Side-chain preferences of a minibinder against phosphoglycerate mutase

The surface that the binder covers on its target, the 2,3-diphosphoglycerate-dependent phosphoglycerate mutase from Eubacteriales, is formed from helical segments and neighbouring loops, where nonpolar side chains lie among charged ones. The binder is a helical protein of 76 residues. Every structure and binding effect described here is computed, and none has been measured.

Target sequence: MCMEEEMKLYLIRHGETDWNVKRRFQGRSDIPLNEEGRRLARITAQALMHVPFNKIYTSPLKRAYETAMIIKGDRNIPVIEEPRIIEISFGEYEGLCCGKDNYNIPDPAFMNFFDKPEAYIPPKGAERIEELKIRTGDFLQEIVHNKNMENDTILVSTHGAALRGLLSNIRRIGIEDFWRGGVHKNCAVTIVEVNHGQTLIMEEGKTYY

Starting binder sequence: MEGLSPEEREALRRFMQMYMSARPETRAAAAEYFRTHPDPEVREAFRRAEAGTASAEQSNRLARELADFIYDRVFQ

In silico complex, binder last:
Amino acid sequence: MCMEEEMKLYLIRHGETDWNVKRRFQGRSDIPLNEEGRRLARITAQALMHVPFNKIYTSPLKRAYETAMIIKGDRNIPVIEEPRIIEISFGEYEGLCCGKDNYNIPDPAFMNFFDKPEAYIPPKGAERIEELKIRTGDFLQEIVHNKNMENDTILVSTHGAALRGLLSNIRRIGIEDFWRGGVHKNCAVTIVEVNHGQTLIMEEGKTYY
Amino acid sequence: MEGLSPEEREALRRFMQMYMSARPETRAAAAEYFRTHPDPEVREAFRRAEAGTASAEQSNRLARELADFIYDRVFQ
């Protein structure tokens, strides 16, 4: 009877980019961190310097990958690019803005993505929210049931909507409540404890800045 | 009385489509946001849109403000 075996997942939303500042939809567009994003990631790395990470899973996009590498610091641990936690695709709407000073969204129904996700119809080339939930759920199930990682402390570097996908699987919530709790701030960390495939959120959306 | 130009009608229709299709609680929050907005031009634009008399510029401003407001409810 081993009561001390426990996996811990540290889920982080990537640091700030210039497109975050401008409210431009990034999706699969490979926008790098801006200098403020790197600064806040370094503050977060300092706050987590004593966490014994065994490995890192990261979205392959630069903003998530660089955030992961800043948190990794000098640790000699594997960094695994994980396509299932890449951001939702916005297709033809990537690069478009919904900020009040630069708004250029052609179809006003696009805002259902945020306000009424169950009614959201993705633009051409974009991904459905259901698809995002499925692929993030597949990743989560693989990790939480992996016997070889039962005592691992794992960093997962991902994106705003992809993180909501992970949380929707952990909490078993439907599409209509996909955004319940909001999008975490850049570099915000959520801590999940895993025992025998069972997940418990210990901290959600914590910033260290 | 004479109605809005085709351009004005289209701009108002696009704003009202976003506004009326929102969840009731989002629409109520947005209405309060518009009525108490620090910029008096936004407050006037909203009064005009509710009356069906907003200019194209007013309707386009409201659409931008509403999209920004909806975004903030999720990303803030």

In the starting model, the binder's fourth helix runs across target Y103, M111 and F114 and forms salt bridges to target R23. Its first helix meets target P108 and M111, and the following loop reaches target D115 and E118. Each candidate is made from the running best, initially the starting design, and compared with it. All edits are to the binder.

Y71D scores far below the starting design. On the fourth helix, the tyrosine rests against target R23, C98 and F114, whereas the aspartate variant cannot be placed on the target with confidence. Its contacts are therefore unknown, but a short, charged side chain is probably a poor substitute for a broad ring here. Y71 stays.

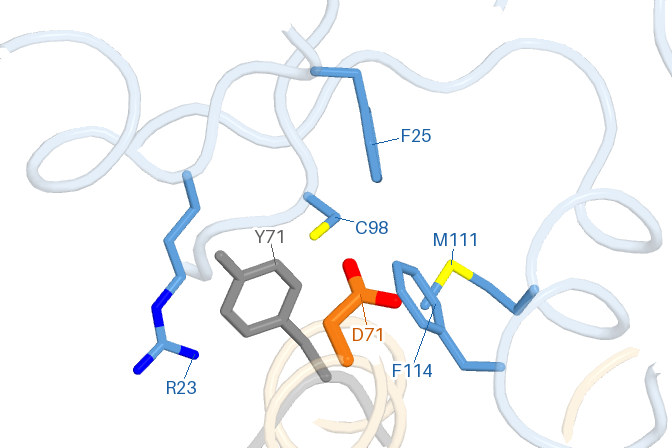
Y71D is laid onto the earlier design's pose near target R23, C98 and F114, with the old side chain gray, the new one orange and target residues blue. In every panel, a dashed line is a polar contact in that particular model; the text counts only contacts that most of the models share.

F75H is predicted to bind much more tightly and becomes the running best. In the binder's C-terminal loop, histidine touches target F114 and V183 just as phenylalanine does, while binder V74 loses contact with target W179. A smaller, more polar ring may suit this spot, although the contacts do not explain so large a gain.

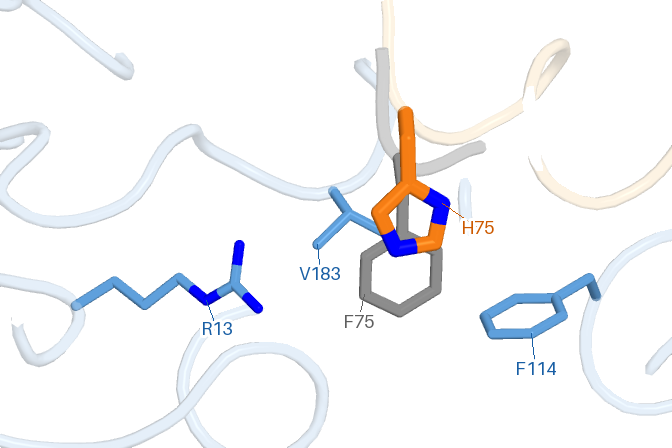
F75H is shown beside target R13, F114 and V183.

Q17L leaves predicted binding essentially unchanged and is not carried forward. Both glutamine and leucine reach target P108 from the first helix, so the extra hydrophobicity brings no new partner. Elsewhere, binder R23 gains contact with target K116, and binder R14 loses contact with target P108.

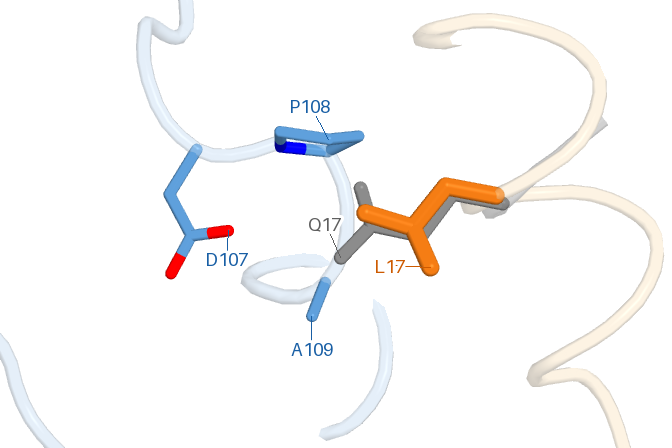
Q17L appears with target D107, P108 and A109.

For R23Y, the predicted effect is strongly negative. This binder loop arginine forms a salt bridge with target E118 and hydrogen bonds with target D115 and the backbone of E176. Tyrosine still hydrogen-bonds to E118 and E176, but the charge pairing and the D115 bonds disappear, and binder T26 no longer lies against D115. This acidic patch appears to favor a positive side chain, and arginine is retained.

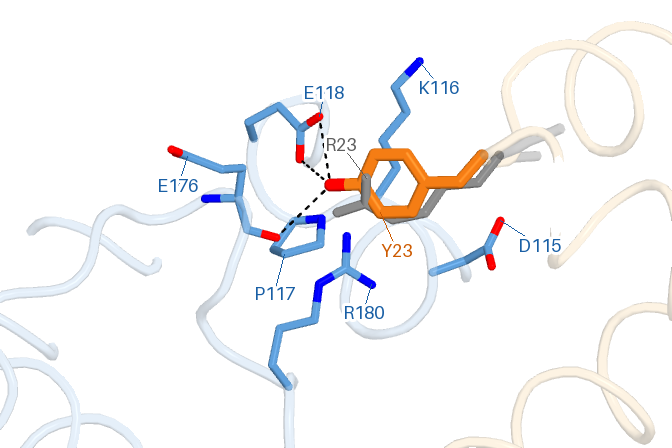
R23Y is drawn among target D115, K116, E118 and E176.

A67Y is predicted to impair binding severely, so alanine remains. From the fourth helix, its methyl group fits against target Y103 and M111. Tyrosine additionally reaches target F25, C98 and F110, and neighbouring binder residues gain contacts too, but binder D68 loses its hydrogen bond to the backbone of target K100. The ring plausibly crowds a close-fitting site and shifts the helix: more contacts need not mean a better fit.

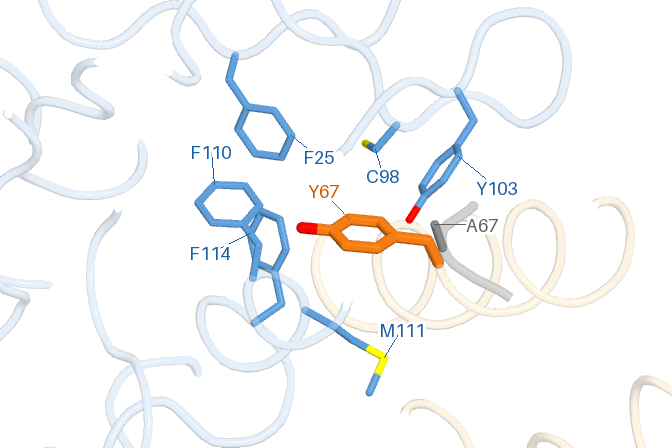
A67Y is shown with target F25, C98, Y103, F110 and M111.

S21G scores above the running best and is carried forward alongside F75H. At the end of the first helix, this residue hydrogen-bonds to target K116 through its backbone, which glycine can also do. Binder V74 meanwhile regains contact with target W179. Glycine's conformational freedom may ease the turn out of the helix, though the unchanged local bond offers no direct explanation.

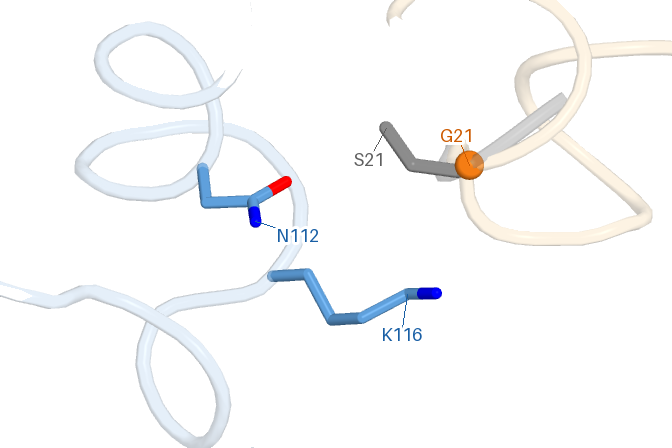
S21G appears beside target N112 and K116.

D68S scores level with the running best and is not adopted. The aspartate, on the fourth helix, forms a salt bridge with target R23, touches target G99 and K100, and hydrogen-bonds to the K100 backbone. Serine keeps only a hydrogen bond to that arginine and contact with K100. New interactions with K100, a hydrogen bond from binder Y33 and a salt bridge from binder E65, may compensate.

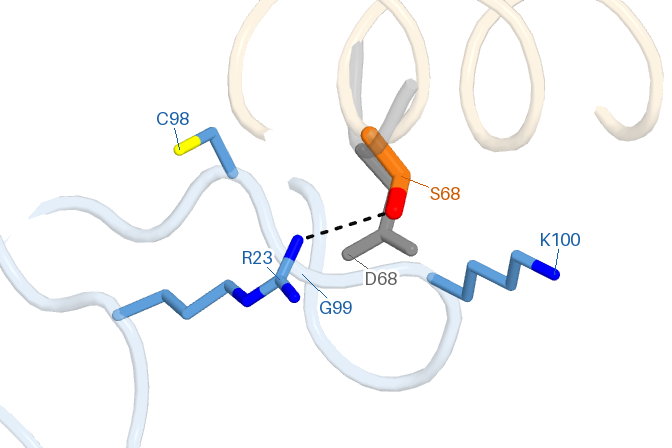
D68S is drawn with target R23, G99 and K100.

D68Y is predicted to bind far more weakly and is discarded. Tyrosine lies against target R23, G99 and K100 but makes none of the aspartate's polar bonds. Binder R64 also loses its hold on target K100, and binder Q17 parts from target P108, suggesting that the bulky ring disturbs the interface beyond its own site.

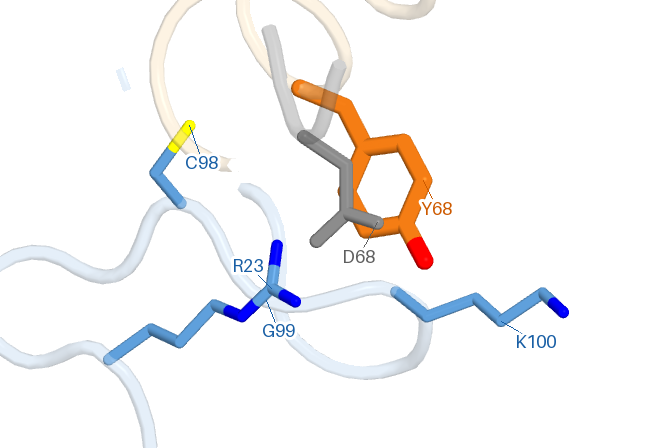
D68Y is shown near target R23, G99 and K100.

H75Y scores below the running best, which keeps its histidine. Tyrosine preserves the loop's contacts with target F114 and V183 and adds one with target R13. Since phenylalanine also fares worse than histidine, the preference may be for the compact imidazole over a larger six-membered ring.

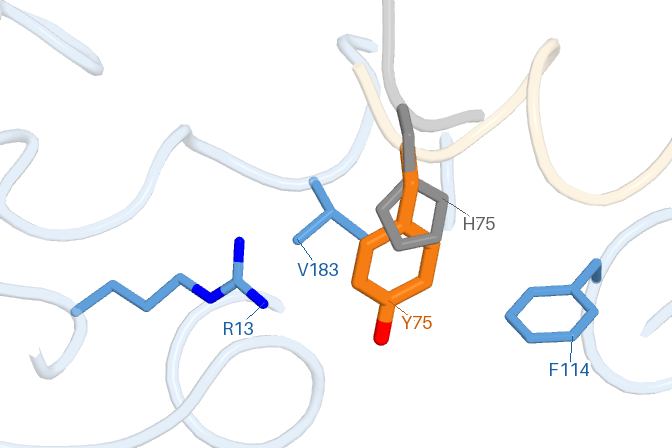
H75Y appears with target R13, F114 and V183.

D68R has a large negative predicted effect and is set aside. Arginine still touches target G99 and K100, but the bonds to target R23 and the K100 backbone are gone. As with tyrosine, binder R64 loses target K100 and binder Q17 loses target P108. Bulk is a likely shared cause, perhaps compounded here by a positive charge near the target's arginine.

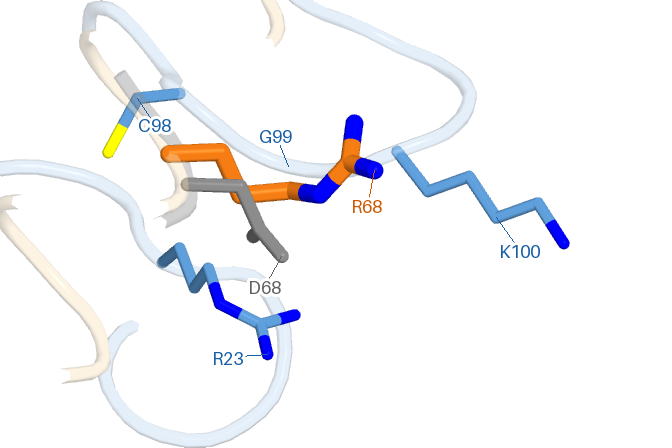
D68R is drawn beside target R23, G99 and K100.

With D68E, predicted binding is about the same, and aspartate stays. Glutamate preserves the salt bridge to target R23 and the bond to the K100 backbone, adding a main-chain hydrogen bond with target C98. Binder E65 pairs with target K100, while binder V74 loses target W179. Taken together, the variants suggest that position 68 needs a modestly sized polar partner for target R23, with negative charge optional.

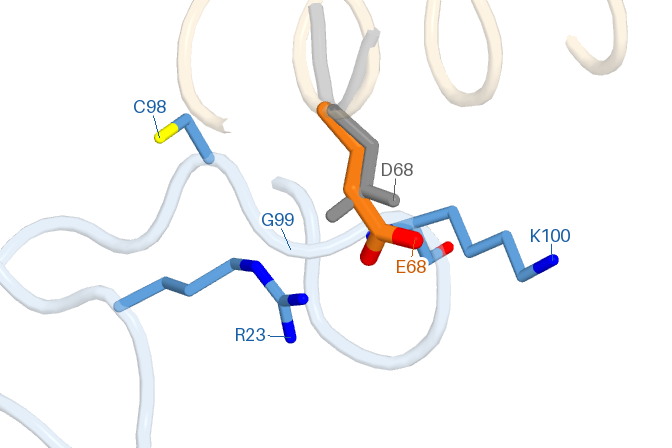
D68E is shown with target R23, C98, G99 and K100.

I70N is predicted to weaken binding greatly, so isoleucine is kept. It sits against target M111 from the fourth helix, whereas asparagine finds no lasting partner on the target. Binder R23 also loses its hydrogen bonds to target D115, and binder Q17 its contact with target P108. The nonpolar contact with methionine may thus help seat other parts of the binder.

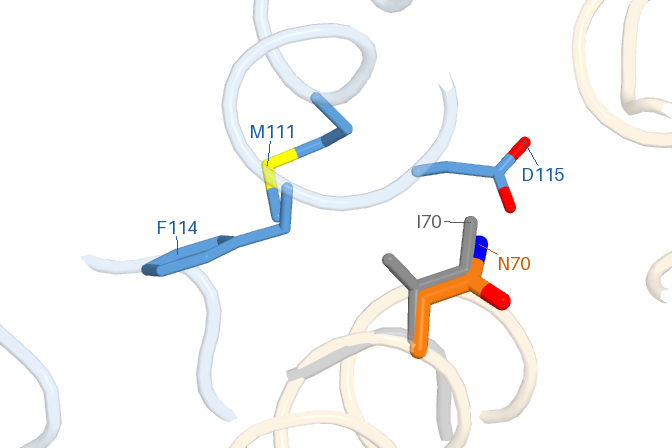
I70N appears near target M111, F114 and D115.

H75P scores far below the running best and is dropped. Where histidine meets both target F114 and V183, proline only grazes V183, and binder D68 loses contact with target G99. Proline lacks the reach of an aromatic ring and restricts the backbone, either of which could account for the decline.

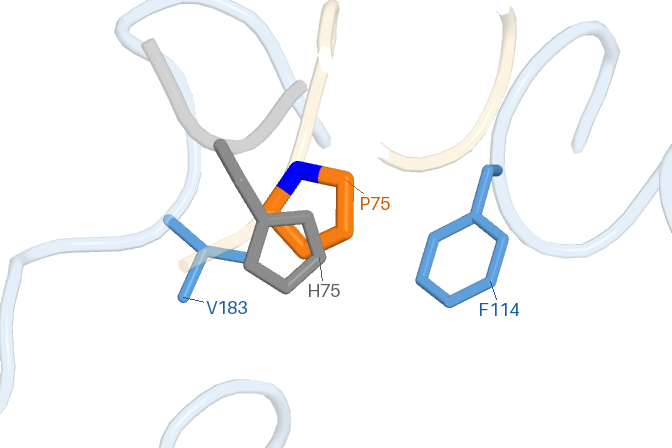
H75P is drawn with target F114 and V183.

A63L is predicted to improve binding and joins S21G/F75H in the running best. Alanine at this fourth-helix position makes no consistent contact with the target, but leucine extends to target Y103 and P108. The gain probably comes from covering their nonpolar rings, which leucine does without costing an existing contact.

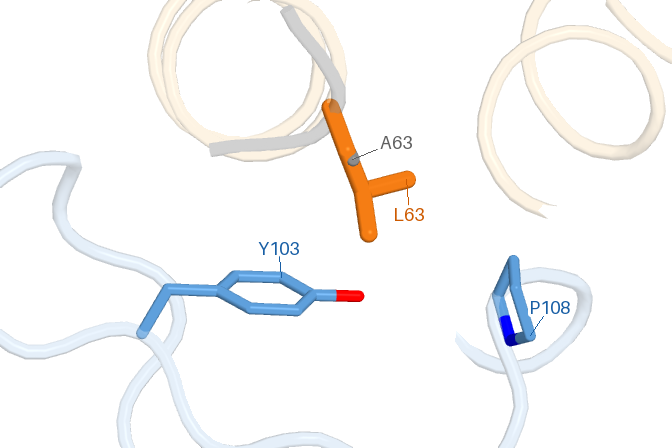
A63L is shown beside target Y103 and P108.

The predicted effect of A22L is neutral, and the edit is not kept. Alanine, in the loop after the first helix, only brushes target D115 and K116, while leucine makes fuller contact with D115. Losses elsewhere may offset this, as binder R23, L63 and I70 give up contacts with target K116, P108 and D115, respectively.

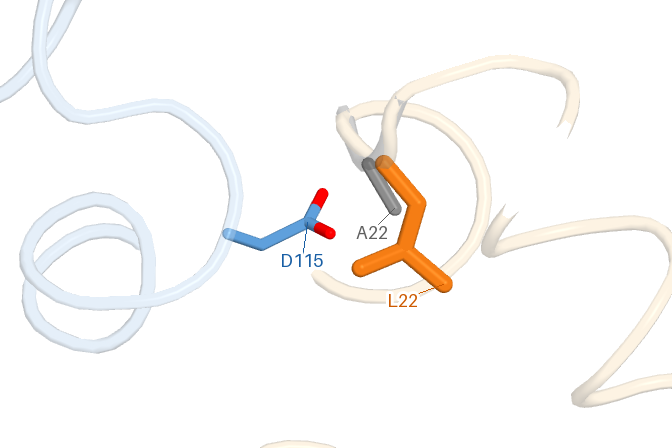
A22L appears next to target D115.

P6E scores about the same as the running best, which retains proline. Neither residue makes sustained contact with the target from this position early in the first helix, consistent with a site outside the interface.

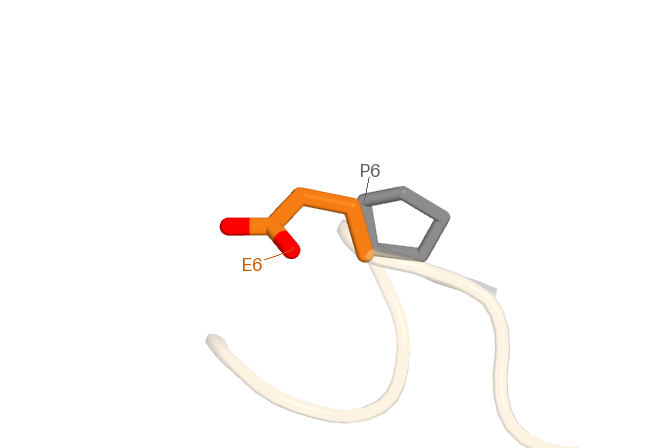
P6E is shown with no target residue close enough to be drawn.

R64K is predicted to bind about as tightly as the running best, and arginine is left in place. From the fourth helix, lysine maintains contact with target K100 and Y103 but lacks arginine's hydrogen bond to the K100 backbone. That bond seems dispensable when a long, positive side chain still covers the same surface.

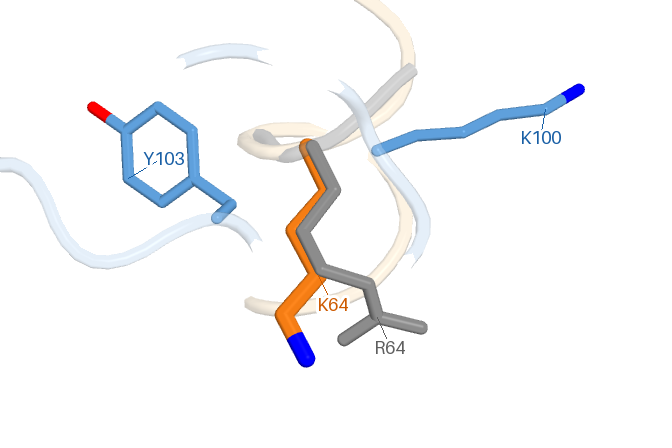
R64K is drawn with target K100 and Y103.

The best design overall is S21G/A63L/F75H, which scores far above the starting design and has a confidently predicted interface.

Final binder sequence: MEGLSPEEREALRRFMQMYMGARPETRAAAAEYFRTHPDPEVREAFRRAEAGTASAEQSNRLLRELADFIYDRVHQ

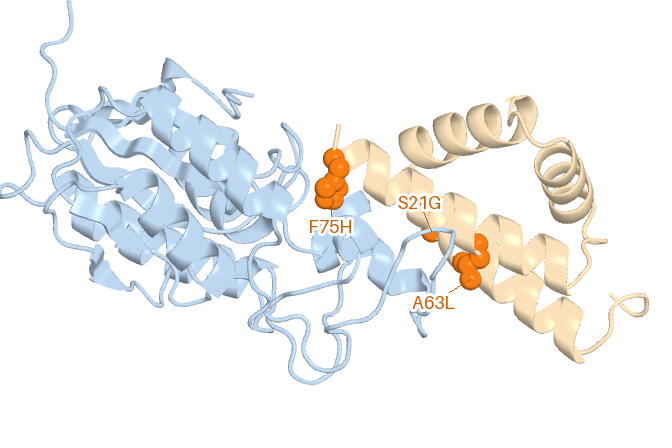
The whole final complex is shown with the target pale blue, the binder pale orange and the changes S21G/A63L/F75H as orange spheres.

Against this target, the predictions favor an interface carried by the binder's fourth helix and supported by two loops. Along the helix, they favor leucine at 63 to reach target Y103 and P108, a small residue at 67, a hydrophobic one at 70 against target M111, and tyrosine at 71 against target R23, C98 and F114. Binder position 68 accepts aspartate, glutamate or serine, each able to bond to target R23. Binder position 23 is better served by arginine than tyrosine opposite target D115 and E118, and glycine is preferred to serine at nearby position 21. At binder position 75, histidine is the best of the residues tried against target F114 and V183.

The substitutions tried at binder positions 6, 17, 22 and 64 make little difference. The changes to avoid, according to the predictions, are bulky side chains at 67 or 68, short polar replacements at 70 or 71, loss of the arginine at 23, and proline or a larger aromatic ring at 75.